The target is a thioesterase domain-containing protein from Pseudovibrio exalbescens.

Target sequence: MTFLPYEMEPNSNHQHCVVCSPTAPGSLALVFTAHPDGSVTTDFFPDEAVQGYTGQVHGGIIASLLDAAMTHVLFQRGVEAVTAELKVRYVKPVQLKNSLRVAAWEPETSRRIFELYGEIRQAGKVVAWAEGKFMKRPAARP

Starting minibinder sequence: GEEILKEIKALIEKIKKLAKKKGVDSELAFSWVERKLEENDPKNVKKVLRVARRFFRKVKKFN

Folding the sequences together gives this model.
């Protein structure tokens, strides 16, 4: 009935993602962990490669981390989706050289428009969070 | 109303106790609840209760 957390394998249609690809040049190569409750997490140590203002993680990278985490929640369900809307709230500056944890989940299961929630914590405090709306990706042609 | 909010709070406390007992991390769900209630939208109150009840059932099944 219950299973343990596991590290997710790269999705075959997502092999070149700038966040999770193990091989794409410039990828952060983050590995997401799937949890029994349907959530996913990843830990990330940001350095100057993701800097915006001095000492701080770029706001666009923050958004990319949250989007990728939400996308992986849907991968865990076997759903490939595209982002339709991402609303990010930046609570406080995200510091470089300090580990952060990205987490996401789907509060309610849906079939058409998927609504996801994600957050980033640093030193135990929420530093950013987001709500996303996703649409199922059209089937790839054979 | 205020009765549904009291029910949500009571349910959240039950979830916290059970999740701690079973070693289930519930921080993400509680953060989501907080965000939805802060929006001051009456539609969110019913949604939060529905989601919290479903999460409680999941925690109960966790070994």
């Amino acid at each position: 009935m219950t299973f343990l957390p596991y590290e997710m394998e790269p999705n075959s249609n997502h092999q070149h993602c700038v966040v999770c690809s193990p091989t794409a040049p410039g990828s952060l190569a983050l590995v997401f962990t799937a949890h029994p409750d349907g959530s996913v997490t990843t830990d990330f140590f940001p350095d100057e490669a993701v800097q915006g203002y001095t000492g701080q993680v770029h706001g666009g990278i923050i958004a990319s981390l949250l989007d990728a985490a939400m996308t992986h929640v849907l991968f865990q369900r076997g759903v490939e989706a595209v982002t339709a809307e991402l609303k990010v709230r930046y609570v406080k500056p995200v510091q470089l050289k300090n580990s952060l944890r990205v987490a996401a989940w789907e509060p309610e299961t849906s079939r058409r428009i998927f609504e996801l929630y994600g957050e980033i914590r640093q030193a135990g405090k929420v530093v950013a969070w987001a709500e996303g709306k996703f649409m199922k990706r059209p089937a790839a042609r054979p | 109303g205020e009765e549904i909010l009291k029910e949500i709070k009571a349910l959240i406390e039950k979830i916290k106790k059970l999740a701690k007992k079973k070693g289930v991390d519930s921080e993400l769900a509680f953060s989501w609840v907080e965000r939805k209630l802060e929006e001051n939208d009456p539609k969110n109150v019913k949604k939060v209760l529905r989601v919290a009840r479903r999460f409680f059932r999941k925690v109960k099944k966790f070994n």

All structures and binding outcomes here are computational estimates, and none has been measured.

The first swap is F55→Y, on the binder's third helix, where phenylalanine rests against the target's W105. With this edit, the binder is predicted to bind more strongly, and it becomes the incumbent, the design to beat. Y55 keeps the W105 contact and also meets the target's D37, forming a hydrogen bond. The likely benefit is that tyrosine preserves the aromatic ring while offering a hydroxyl to a nearby acid.

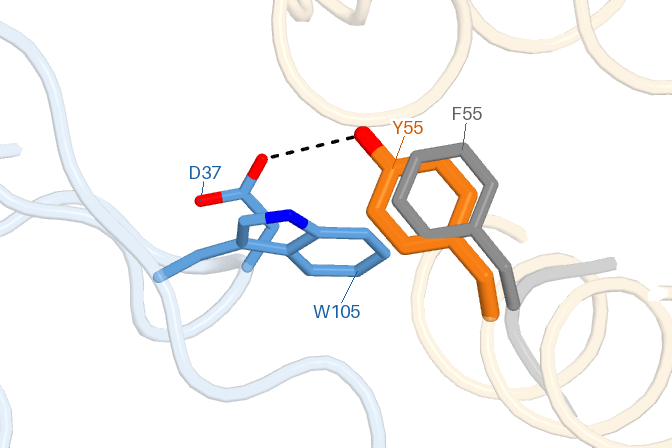
F55→Y beside the target's D37 and W105, with the old side chain gray, the new one orange and target residues blue. In every panel, a dashed line is a polar contact in that particular model; some don't hold up in repeat predictions, and the text doesn't count them.

Next comes A29→Q, on the second helix, where alanine also touches the target's W105. For this variant, the modelled interface binds far worse. Glutamine still reaches W105, while the binder's S31 loses contact with the target's Y117. That small difference does not explain so large a drop.

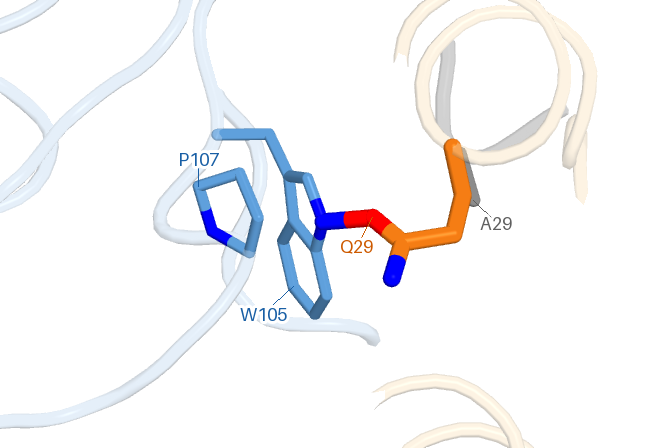
A29→Q with the target's W105 and P107.

R35→H replaces a second-helix arginine that lies across the target's Y117 and W129. Computationally, this binder compares very unfavorably with the incumbent. It has no reliable placement on the target, so there are no new contacts to read. Histidine may be too short to cover both aromatic residues.

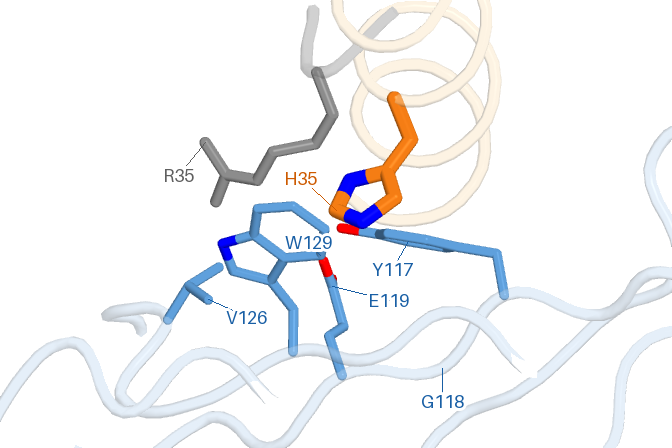
R35→H laid onto the earlier design's pose, near the target's Y117, E119 and W129.

The next variant combines E27→T, A29→Q and F62→I. On the second helix, E27 forms a salt bridge with the target's R121 and A29 touches its W105, while F62, in the binder's tail, sits against the target's P36 and D37. Edited this way, the binder is expected to bind more strongly, and all three swaps join Y55 in the incumbent.

T27 only grazes R121, and Q29 and I62 keep their predecessors' partners. Elsewhere, the binder's V24 and V51 gain contacts with the target's D37 and W105 respectively, and its R35 gains a hydrogen bond to the target's Y117. The binder's S31 again loses Y117. The binder may be settling a little differently, but no single swap can take the credit. A29→Q was very costly alone, so its effect seems to depend on its company.

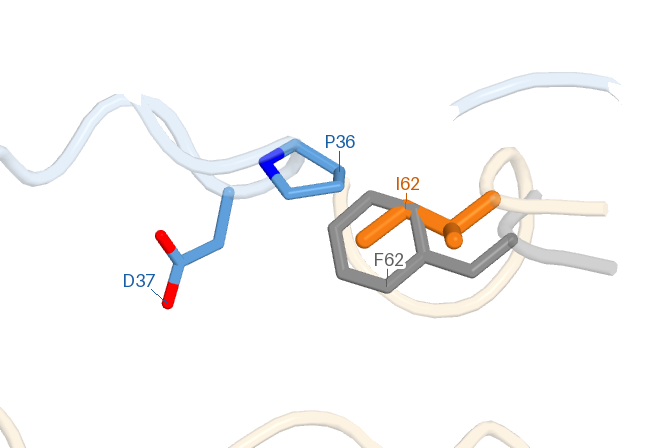
F62→I with the target's P36 and D37.

V51→Y enlarges a third-helix valine nestled against the target's W105, P107 and E108. The resulting interface is predicted to bind far worse. Tyrosine keeps W105 and P107 but loses E108, suggesting that this spot suits a compact side chain better than a long aromatic one.

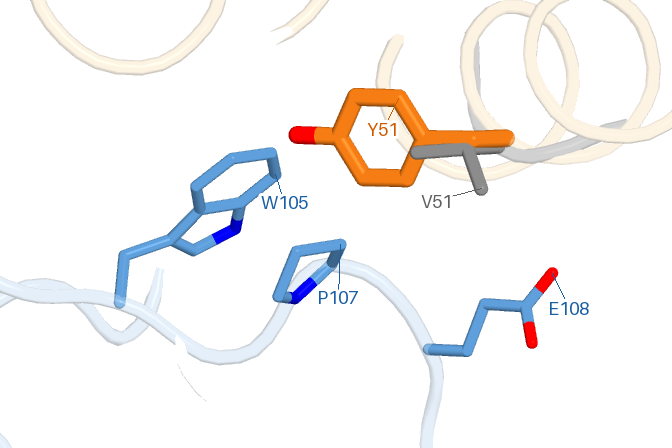
V51→Y with the target's W105, P107 and E108.

On the second helix, W32→I replaces a tryptophan spanning the target's W105, P107 and Y117. In the calculations, this binder falls far behind the incumbent. Isoleucine reaches W105 and Y117 but misses P107. The binder's K58 also loses the target's D37, though its R54 picks up the target's E108. A small branched side chain probably cannot fill the space of the broad indole ring.

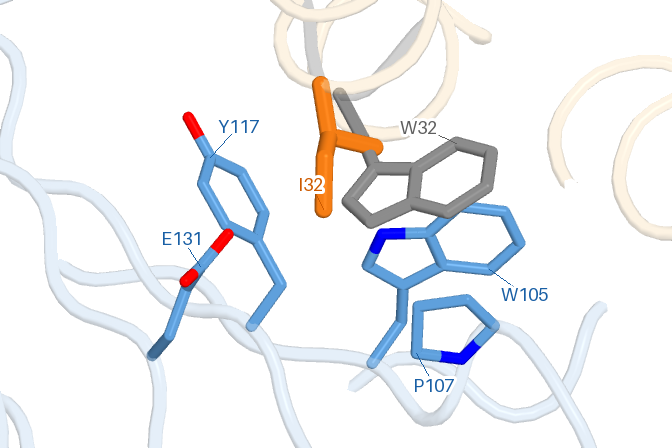
W32→I with the target's W105, P107 and Y117.

K36→R, V51→Y and N63→L come together. The binder's K36 forms a salt bridge with the target's E131, V51 meets its W105, P107 and E108, and the terminal N63 touches its T2. With these swaps, predicted binding is much weaker. R36 keeps the bridge, Y51 again loses E108, and L63 finds no lasting partner. The binder's L28 also parts from the target's A104, Y117 and E119. Given its showing alone, V51→Y is the natural suspect, although the others may contribute.

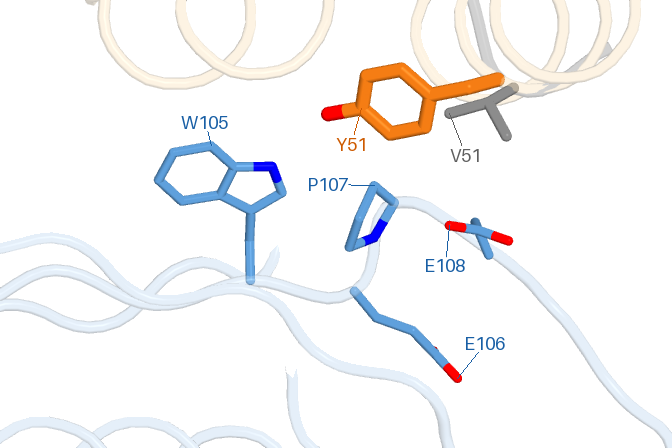
V51→Y with the target's W105, E106, P107 and E108.

R50→K keeps the positive charge at a third-helix position that forms a salt bridge with the target's E108. For this variant, the computed interface binds about the same, and the incumbent stays. Lysine merely brushes E108, while the binder's K47 gains contact with it. Either the bridge matters little or that neighbor compensates.

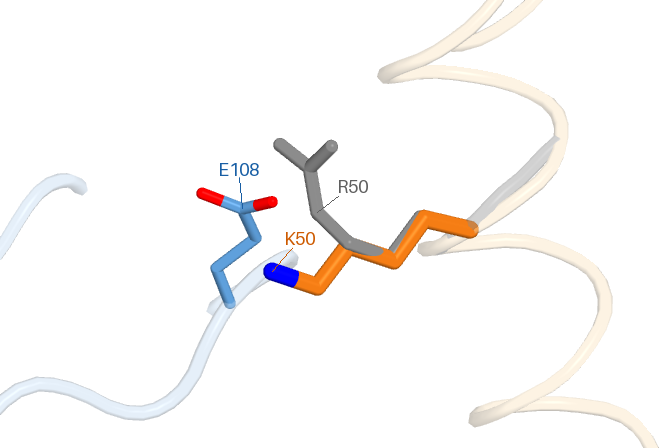
R50→K with the target's E108.

Another variant carries K36→Y, R50→Y and N63→L. The old lysine and arginine pair with the target's E131 and E108, and the asparagine touches its T2. Computationally, this binder fares far worse than the incumbent, and its position on the target is uncertain. Trading two positive charges for bulky rings beside acidic residues is a plausible cause, but the swaps cannot be separated.

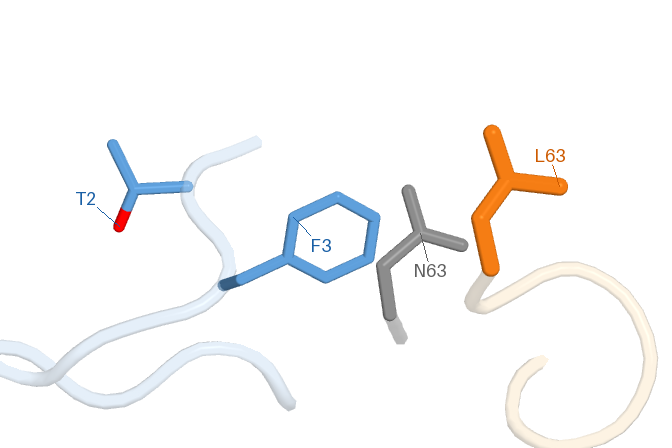
N63→L with the target's T2 and F3.

N63→S changes only that terminal residue, which rests on the target's T2. The edited binder is predicted to bind about as strongly, so N63 is retained. Serine makes just a glancing contact with the target's F3, which suggests the asparagine side chain contributes little.

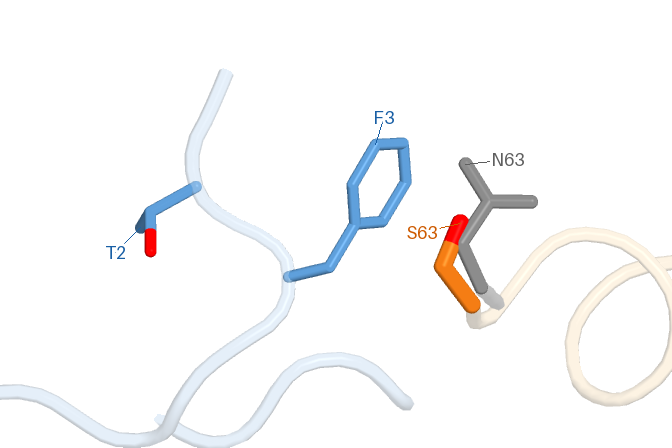
N63→S with the target's T2 and F3.

Back on the second helix, T27→I replaces a threonine that only skims the target's R121. This interface is modelled to bind far worse. Isoleucine lightly touches the target's D37 instead. The binder's V24 loses D37, its L28 loses the target's A103 and A104, and its S31 gains the target's W105. A hydrophobic residue here may change how the helix sits, disturbing contacts beyond its own.

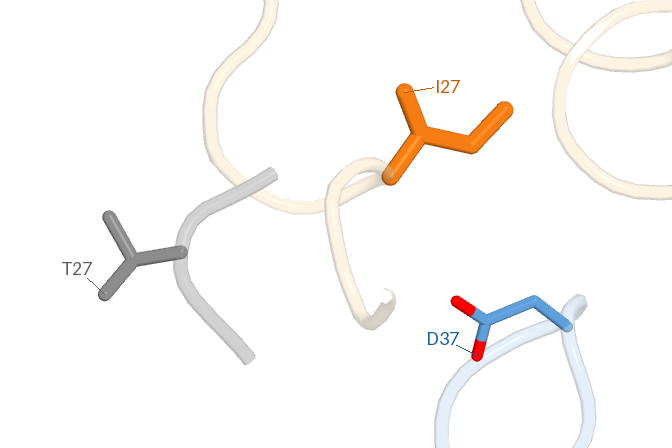
T27→I near the target's D37, with the old binder laid onto the new pose.

W32→H, R54→E and Y55→W alter two helices at once. W32 covers the target's W105, P107 and Y117, R54 grazes its P107 and E108, and Y55 lies on its W105 while hydrogen bonding to its D37. The computed binding compares unfavorably with the incumbent's.

H32 keeps all three partners and adds a hydrogen bond to W105. E54 hydrogen bonds to the target's T109 but puts a negative charge near E108, and W55 keeps only W105. Among other shifts, the binder's K58 also loses D37. Charge repulsion and the lost D37 contacts may outweigh the new bonds, though no swap is isolated.

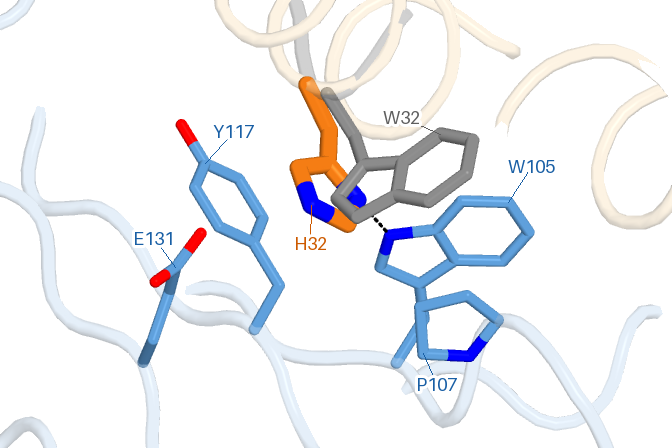
W32→H with the target's W105, P107 and Y117.

Next are I4→T, L28→V and R35→Y. I4, on the first helix, has no regular target partner. L28, on the second, covers the target's A103, A104, W105, Y117 and E119. R35 lies on its Y117 and W129, with a hydrogen bond to Y117 and a salt bridge to E119. With these edits, the binder is expected to bind about as strongly, and none is carried forward.

T4 stays out of the interface, and V28 loses only A104. Y35 gives up the bridge but still covers both aromatics and hydrogen bonds to the target's E131. Both interface replacements seem to preserve most of the packing, although gains and losses could be cancelling.

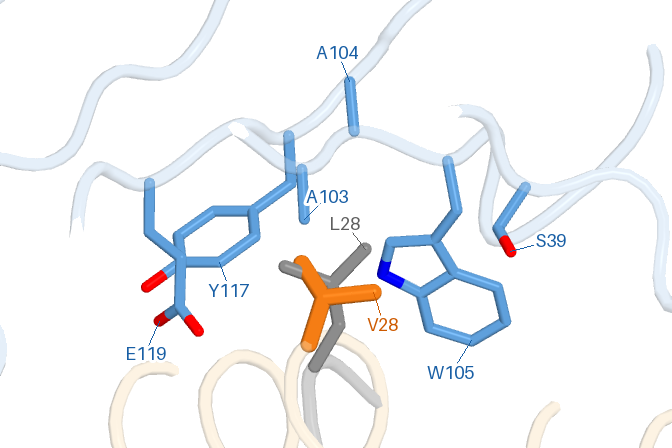
L28→V with the target's A103, A104, W105, Y117 and E119.

L28→Y, Q29→A and V51→R change three binder residues that all touch the target's W105, with L28 also covering the surrounding strands and V51 the loop at the target's P107 and E108. For this variant, the predicted interface binds far worse. No dependable binding arrangement emerges. Crowding by the larger side chains at binder positions 28 and 51 is one possible explanation.

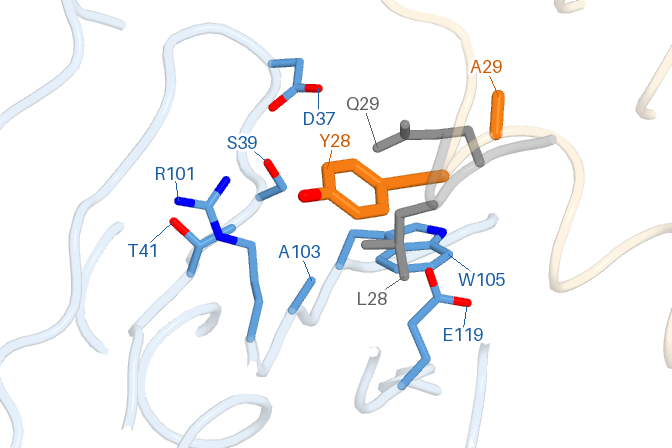
L28→Y and Q29→A with the target's D37, A103, W105 and E119.

D25→S sits in the loop before the binder's second helix, where aspartate makes only slight contact with the target's D37. In the calculations, this binder compares very poorly with the incumbent. Serine has no consistent target contact. Removing an acid near another acid might seem helpful, and the contacts do not explain the loss. Aspartate often stabilizes the start of a helix, which could be its role here.

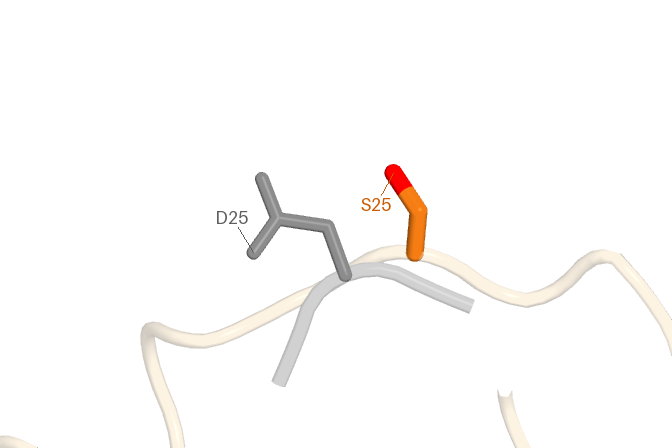
D25→S, with no target residue close enough to be drawn.

L28→D, Q29→R and R54→Q replace the leucine on the target's strands, the glutamine against its W105 and the arginine skimming its P107 and E108. So edited, the binder is predicted to bind much less strongly. New polar contacts do form: salt bridges from D28 and R29 to the target's R121 and D37 respectively, and a hydrogen bond from Q54 to its T109. But D28 keeps only the packing against the target's A103 and W105 and lies near its negative E119, while the binder's V51 loses W105. Putting a charge in place of a well-packed leucine may cost more than the bridges return.

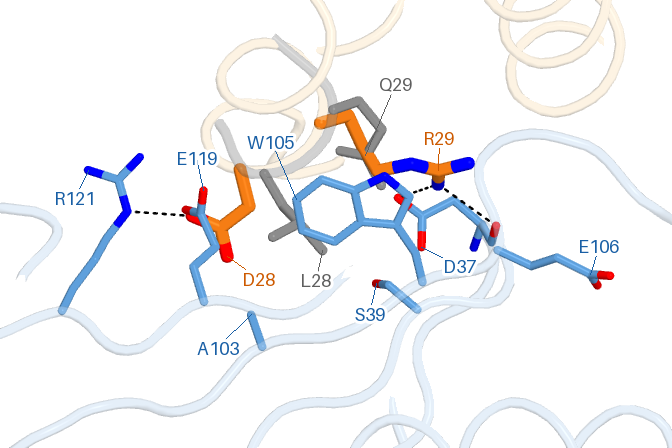
L28→D and Q29→R with the target's D37, W105, E119 and R121.

Q29→S, R35→P and E39→K follow. Q29 touches the target's W105, R35 engages its Y117, E119 and W129, and E39, in a binder loop, sits near the like charge of the target's E131. The modelled interface binds far worse, with no trustworthy pose to inspect. Proline probably disrupts the second helix as well as removing arginine's contacts, which would mask any benefit from the charge reversal.

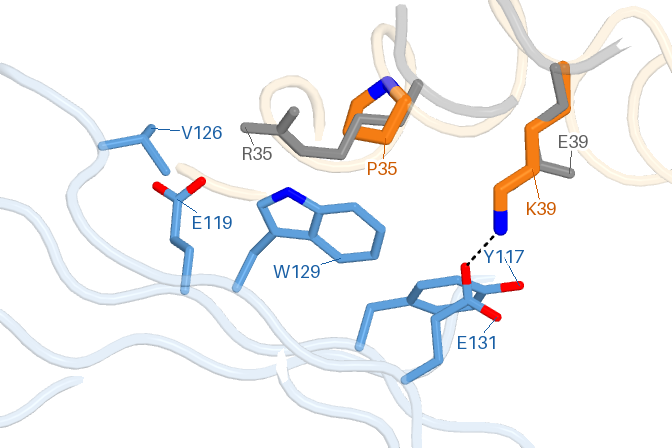
R35→P and E39→K with the target's Y117, E119, W129 and E131.

Q29→T shortens the side chain beside the target's W105. Computationally, this binder performs comparably to the incumbent, which stays in place. Threonine still touches W105, so glutamine's full length appears unnecessary in this setting.

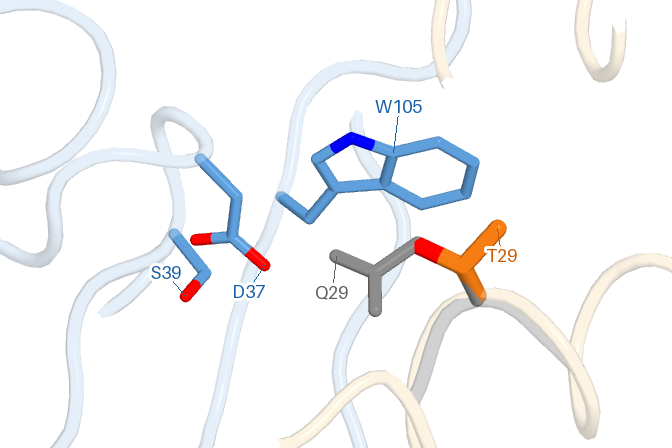
Q29→T with the target's D37, S39 and W105.

The best design overall carries E27→T, A29→Q, F55→Y and F62→I, and is predicted to bind far better than the starting minibinder.

Final sequence: GEEILKEIKALIEKIKKLAKKKGVDSTLQFSWVERKLEENDPKNVKKVLRVARRYFRKVKKIN

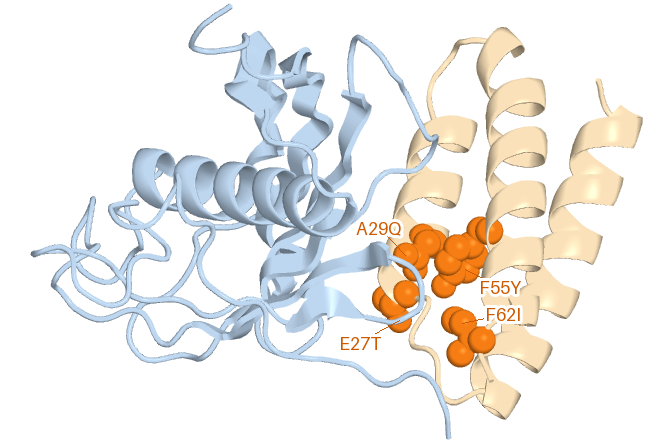
The final complex, with the target pale blue, the binder pale orange and the side chains that differ from the start shown as orange spheres.

Against this target, the predictions favor a binder that covers W105 and its neighbors with well-fitted hydrophobic side chains. On the binder, that means a modest aliphatic residue at 28, a broad tryptophan at 32 and a compact valine at 51. Tyrosine at 55, which adds a hydrogen bond to the target's D37, is the one gain traced to a single swap. Position 35 appears to need enough reach to cover the target's Y117 and W129, as arginine does and tyrosine did in one combination.

Around that core, the binder's K36, K47 and R50 pair with the target's E131, E115 and E108, though lysine serves about as well at 50. Threonine at binder position 29 and serine at 63 are also tolerated. The predictions favor keeping the binder's D25 and T27 despite their faint contacts. They argue against tyrosine at 51, isoleucine at 27 or 32, and histidine at 35. Less directly, from combined swaps, they also warn against an acid or a large ring at 28, proline in the second helix, and removing the positive charges at 36 and 50 together.